A glutamate stands out from a loop of the target, a DUF3088 domain-containing protein, and the starting nanobody gathers its CDR2 around it. CDR3 meets a short helical stretch and a loop region bearing arginines. All structures and outcomes here are computed, not measured: each complex is predicted, then assessed at its interface.

Target sequence: MSRDILYLLKHDFREGPGAAFYCPECTQITGVLALYPQLRHALDVRYVDFPRPRAEIIALIGEANQSCPVLILGDAKRGRVKGVKVETFGDRRFVAGAEEIGKCFSQVHGVGRPH

Starting nanobody: QVQLVESGGGLVQAGGSLRLSCAVSGRILRIYAMGWFRQAPGKEREFVATIRSASGAALYADSVKGRFTISRDTAKNMVFLQMNSLKIEDTALYYCAVSARYSSDLYLPESEYNYWGQGTQVTVSS

The two are predicted to dock like this:
């Protein structure tokens, strides 16, 4: 059984001159993982550098879907994830963005629902 | 209540220049990206340029790279498009658009732009 893969951006990335950035949506998900350690253990959490190309993500879900955070669903037969926008690339399914990922976590892993 | 108003369009000879401006007004909590799109008669609307509000990083369509420059004034919620070396194929209705939704990827599909202006006509003659 392959675990779901969660891609997050490494913090303190550069874009243009000046101060470093962090991905605010990635930090929302990081916060959820901190609240529910059992969720962290159920996922394959990976960190990528900010600049394109984000090669690991491209290899799995294509060039159009490089935004983080993104949850790539394993091939486990979970059935449908109700009320969550699940996208496809080939035979792979993924959930993009903190809001949809949080909903997915609640349904699949039984953690608290996003308010 | 959010309004985007483009200005600076007009008729110009090929090889000439125009500067488009767009002012964003109304109740918008945060602007993450500001962009320009264009639609020529009989064609689909196409991406021209975008700029990330926080960093000023910019992205251009290949067809305008090196000729067009996008810039912004975050204090005034304005975005600009300097168009140089204009070609007849640049003739189009130019739309200003903004995204009020965060994305970690500077490449934003058109559907990620939440607010749109009415457009300003640019006509390039020979």
């Amino acid at each position: 059984m392959s675990r779901d893969i969660l891609y997050l951006l490494k913090h303190d990335f550069r874009e243009g001159p000046g101060a470093a950035f962090y991905c605010p949506e990635c930090t929302q998900i990081t916060g959820v993982l901190a609240l529910y350690p059992q969720l962290r253990h159920a996922l394959d959490v990976r960190y990528v550098d900010f600049p394109r190309p984000r090669a690991e993500i491209i290899a799995l879900i294509g060039e159009a879907n490089q935004s983080c955070p993104v949850l790539i669903l394993g091939d486990a037969k979970r059935g449908r994830v109700k009320g969550v926008k699940v996208e496809t690339f080939g035979d792979r399914r993924f959930v993009a963005g903190a809001e949809e990922i949080g909903k997915c976590f609640s349904q699949v892993h039984g953690v608290g629902r996003p308010h | 209540q959010v309004q985007l108003v483009e200005s600076g369009g007009g008729l110009v000879q090929a090889g000439g220049s125009l500067r488009l401006s767009c002012a964003v007004s109304g109740r918008i909590l945060r602007i993450y990206a500001m962009g320009w799109f264009r639609q020529a008669p009989g064609k689909e609307r196409e991406f021209v340029a975008t700029i990330r509000s926080a960093s000023g990083a910019a992205l251009y369509a290949d067809s305008v790279k090196g000729r067009f420059t996008i810039s912004r004034d975050t204090a005034k919620n304005m975005v600009f498009l300097q168009m140089n070396s204009l070609k007849i194929e640049d003739t189009a209705l130019y739309y200003c658009a903004v995204s009020a939704r965060y994305s970690s990827d500077l490449y934003l599909p058109e559907s990620e732009y939440n607010y749109w202006g009415q457009g300003t006509q640019v006509t390039v003659s020979s």

Numbering is sequential along each chain, not by an antibody scheme. Edited residues always belong to the binder, and both chains have an Arg52.

The first design has alanine in place of Ser99, which has no lasting target contact, and aspartate in place of Ser104, which hydrogen-bonds to target Arg54, Ser67 and the Cys68 backbone. Predicted binding is improved, and this becomes the working design. Asp104 forms salt bridges with target Arg52 and Arg54, rests against Leu9 and Ser67, and keeps the Cys68 bond, though binder Ser103, Asp105 and Tyr107 give up some contacts. Charge pairing plausibly helps, but Ala99, still out of contact, may contribute.

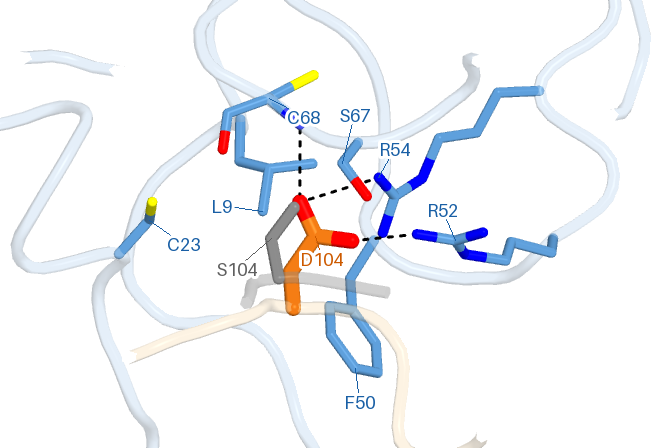
Aspartate (new, orange) in place of Ser104 (old, gray), with target residues in blue, including Arg52, Arg54, Ser67 and Cys68. The close-ups each come from a single predicted structure, whose polar contacts are dashed; some don't hold up in repeat predictions, and the text doesn't count them.

The next design puts asparagine in place of both Ser55 and Asp104, lysine in place of Tyr102 and glutamate in place of Asp105. Ser55 hydrogen-bonds to target Glu15 and touches Phe21, Tyr102 lies against target Cys23, Pro24 and Glu25, and the aspartates pair with the target's arginines. Predicted affinity falls sharply, and no reliable pose emerges. Lost charge at 104 is one suspect among several.

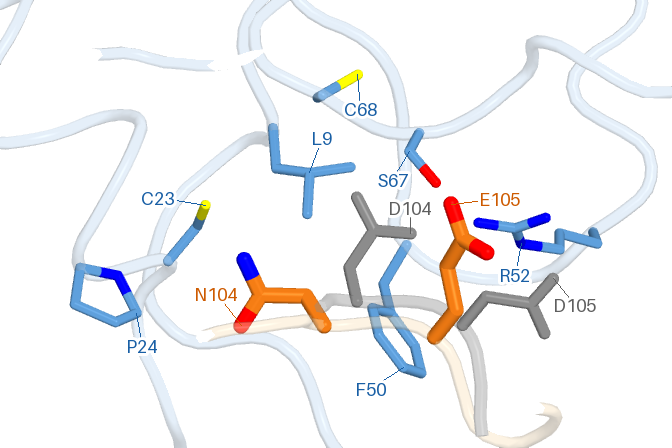
Asparagine in place of Asp104 and glutamate in place of Asp105, overlaid on the earlier pose near target Arg52 and Ser67.

Valine in place of Ala57, which touches target Glu15, comes with edits at positions lacking steady contact: glycine in place of Leu29, leucine in place of Ala100 and asparagine in place of Tyr107. The modelled interface improves, and all four join the working design. Only Val57 contacts the target, still at Glu15. It may fit more snugly, but the contacts do not explain the gain.

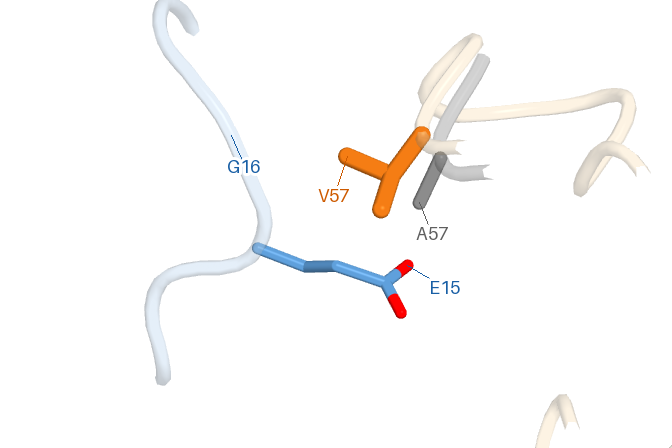
Valine in place of Ala57, beside target Glu15 and Gly16.

Histidine in place of Val57, at target Glu15, accompanies asparagine in place of Asp105, the salt-bridge partner of target Arg52. Predicted binding is greatly reduced. The pose shifts, His57 finds no stable partner, and Asn105 only grazes target Ser67. Removing the charge or crowding CDR2 could each unseat the binder.

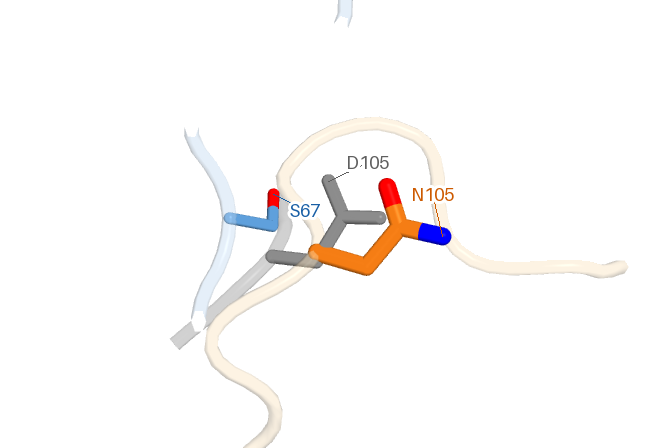
Asparagine in place of Asp105 near target Ser67, with the old binder overlaid on the new pose.

Another design has valine in place of Tyr102, which covers target Cys23 to Glu25, and serine in place of Asp105, opposite target Arg52. The modelled interface deteriorates severely, leaving the binder's placement uncertain. Losing the broad ring, the negative charge or both may be responsible.

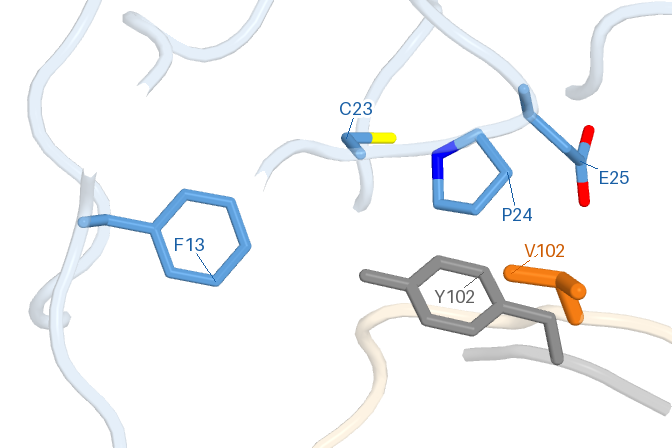
Valine in place of Tyr102, with target Phe13, Cys23, Pro24 and Glu25.

Serine in place of binder Arg52, which forms a salt bridge with target Glu15, is paired with asparagine in place of Asp104, which bridges the target's arginines. Predicted affinity falls steeply, with no trustworthy pose. Each edit removes a charge that matches the target, a likely cause: asparagine has nearly the shape of aspartate but cannot form salt bridges.

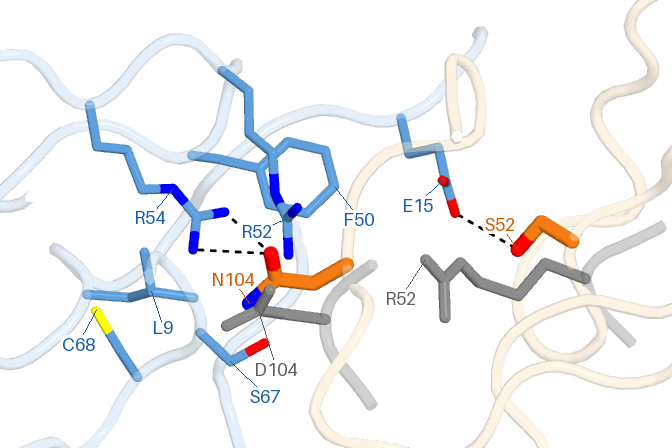
Serine in place of binder Arg52 and asparagine in place of Asp104, with target Glu15, Arg52 and Arg54.

Histidine in place of binder Arg52 and arginine in place of Val57 both alter residues touching target Glu15. Predicted binding is much reduced, and the binder cannot be placed with confidence. Histidine is shorter and mostly neutral, and an arginine at 57 apparently cannot make up for it.

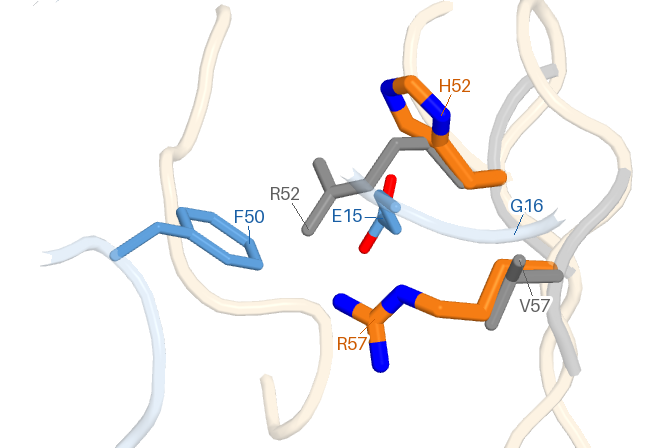
Histidine in place of binder Arg52 and arginine in place of Val57, overlaid on the earlier pose near target Glu15.

Next come phenylalanine in place of Tyr102, over target Cys23 to Glu25, and leucine in place of Asp105, at target Arg52. There is a large fall in predicted affinity and no dependable pose. Phenylalanine keeps the ring, so suspicion leans toward the lost salt bridge, although the tyrosine hydroxyl may matter too.

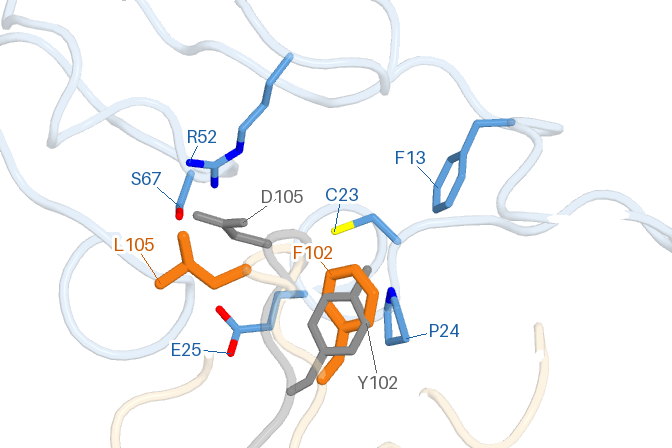
Phenylalanine in place of Tyr102 and leucine in place of Asp105, with target Pro24, Glu25 and Arg52.

Leucine in place of Ala33 in CDR1 and isoleucine in place of Leu108 in CDR3 change residues with no persistent target contact. Predicted affinity rises, and the working design takes both. Neither new side chain engages the target, so the contacts offer no explanation; better support for the binding loops is one possibility.

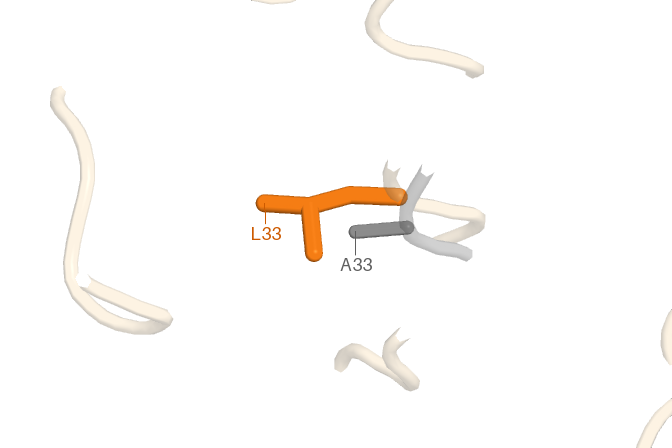
Leucine in place of Ala33, with no target residue near enough to draw.

The following design has threonine in place of Ser55, which meets target Glu15 and Phe21, and asparagine in place of Ser103, which just brushes target Ser67. The modelled interface deteriorates. Thr55 keeps the serine's contacts and Asn103 adds a hydrogen bond to target Ser67, so the contacts leave this loss unexplained.

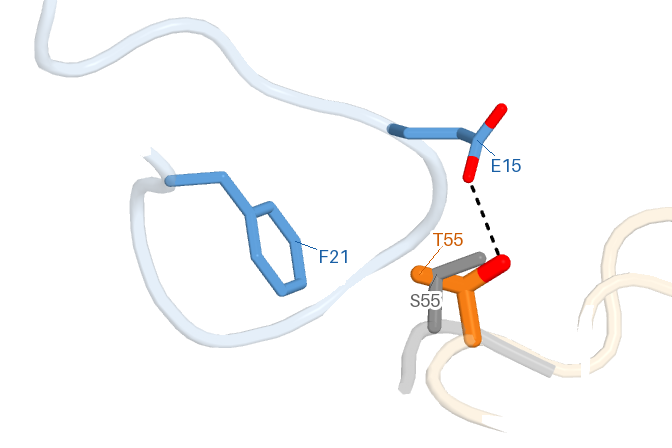
Threonine in place of Ser55, with target Glu15 and Phe21.

Tryptophan in place of Tyr102, on target Cys23 to Glu25, is combined with arginine in place of Asp105, the partner of target Arg52. Predicted binding is heavily reduced. In a shifted pose, Trp102 reaches target Phe13, Glu15 and Phe50, and Arg105 pairs with target Glu25. Meanwhile binder Ser55 leaves target Glu15, and the Arg52 residues of the two chains come close. Reversing the charge at 105 may drive a rearrangement that the new contacts cannot repay.

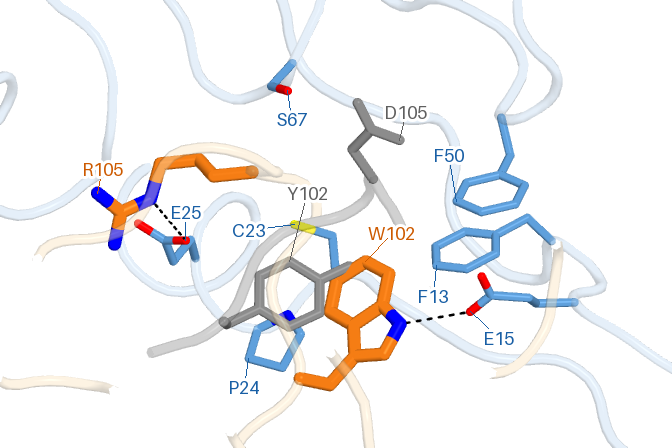
Tryptophan in place of Tyr102 and arginine in place of Asp105, with target Phe13, Glu15, Glu25 and Phe50.

Tryptophan in place of Tyr102, on that same target stretch, now comes with alanine in place of Val57, beside target Glu15. Predicted affinity falls, though less drastically. Both new residues keep their predecessors' partners, so the cause is unclear; the larger ring or the smaller alanine may fit less well.

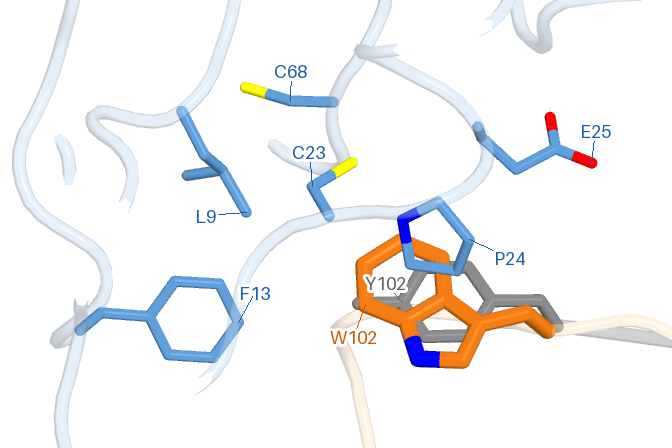
Tryptophan in place of Tyr102, with target Phe13, Cys23, Pro24 and Glu25.

Asparagine in place of Ser55, which contacts target Glu15 and Phe21, joins arginine in place of Val57, also at Glu15. The modelled interface deteriorates markedly. The pose moves: Arg57 pairs with target Glu15 and leans on Phe21, while binder Arg52 loses its salt bridge and Asn55 has no steady contact. Binder Arg101 picks up target Asn65 and Glu87. The added arginine seems to compete with the existing one for Glu15.

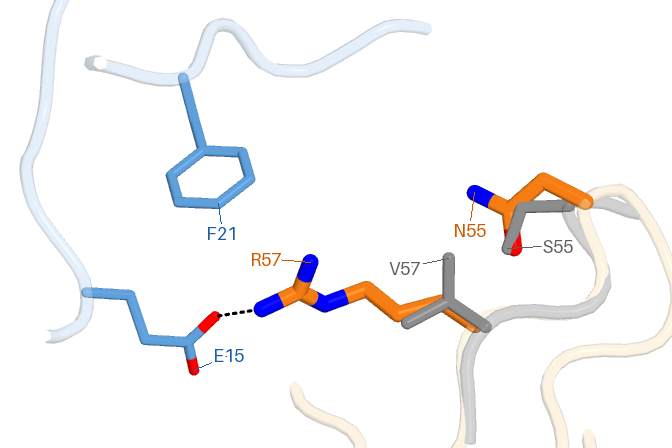
Asparagine in place of Ser55 and arginine in place of Val57 near target Glu15 and Phe21, with the old binder overlaid on the new pose.

Glycine in place of Ala54, which skims target Phe21, is tried with serine in place of Asp104, the partner of target Arg52 and Arg54. Predicted binding is strongly reduced, and the pose is unresolved. Serine forfeits the salt bridges, but the starting design finds a pose with it, so glycine's flexibility or the earlier edits may also play a part.

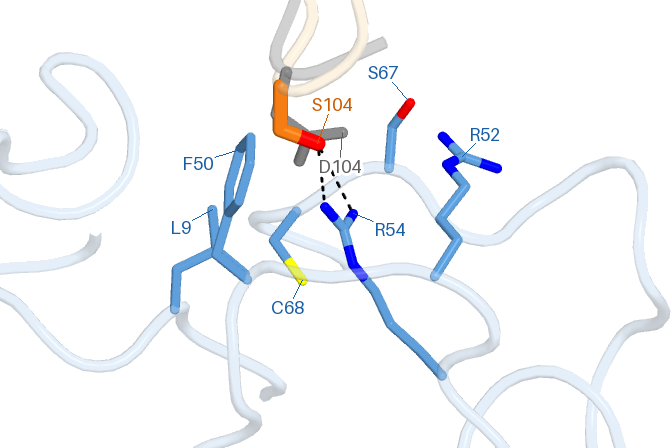
Serine in place of Asp104, with target Arg52, Arg54, Ser67 and Cys68.

Threonine in place of Ala54, at the edge of target Phe21, accompanies leucine in place of Tyr102, against target Cys23 to Glu25. Predicted affinity falls a long way, without a credible pose. Leucine may be a poor stand-in for a flat ring, or the branched threonine may disturb CDR2.

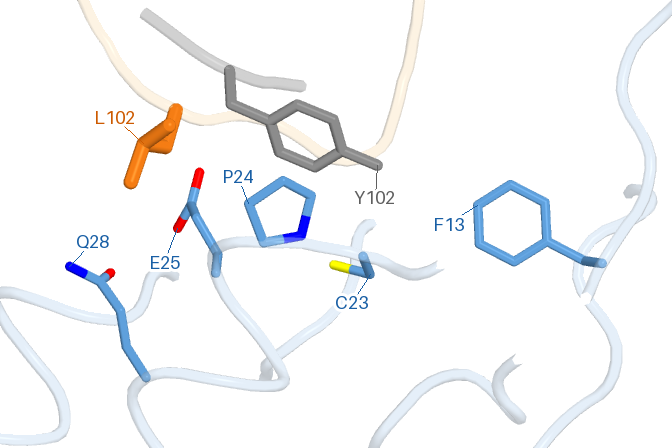
Leucine in place of Tyr102, with target Cys23, Pro24, Glu25 and Gln28.

Tyrosine in place of binder Arg52 and lysine in place of Ser55 change the residues that give target Glu15 a salt bridge and a hydrogen bond. The modelled interface deteriorates greatly, and no convincing pose is found. Lysine supplies a positive charge, but probably not with the geometry of the original pair.

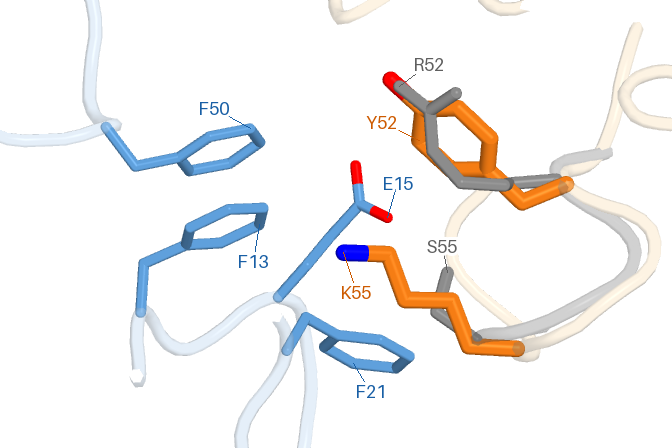
Tyrosine in place of binder Arg52 and lysine in place of Ser55, overlaid on the earlier pose near target Glu15 and Phe21.

The best design overall is the working design carrying Gly29, Leu33, Val57, Ala99, Leu100, Asp104, Asn107 and Ile108. Its predicted binding is greatly improved over the start, and its interface is modelled with moderate confidence.

Final sequence: QVQLVESGGGLVQAGGSLRLSCAVSGRIGRIYLMGWFRQAPGKEREFVATIRSASGVALYADSVKGRFTISRDTAKNMVFLQMNSLKIEDTALYYCAVALRYSDDLNIPESEYNYWGQGTQVTVSS

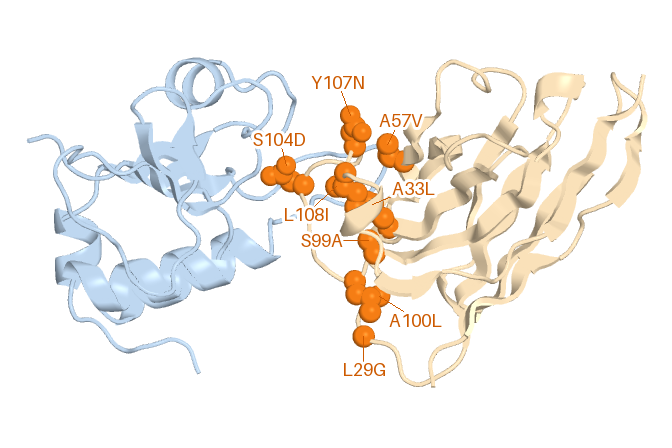
The whole final complex, with the target pale blue, the binder pale orange and side chains that differ from the start as orange spheres.

The predictions favor a binder that answers this target's charges on both sides of the site. In CDR3, that means aspartate at 104 for target Arg52, Arg54 and the Cys68 backbone, aspartate at 105 for target Arg52, and tyrosine at 102 across target Cys23, Pro24 and Glu25. In CDR2, it means surrounding target Glu15 with arginine at 52, a small hydrogen-bonding serine at 55 and a compact nonpolar residue such as valine at 57.

They disfavor designs that remove or reverse those charges, replace Tyr102, or put bulky side chains at 55 or 57, even when new contacts appear. Because every edit comes with others, these preferences are inferred from combinations, and residues outside the interface may account for part of the predicted gain.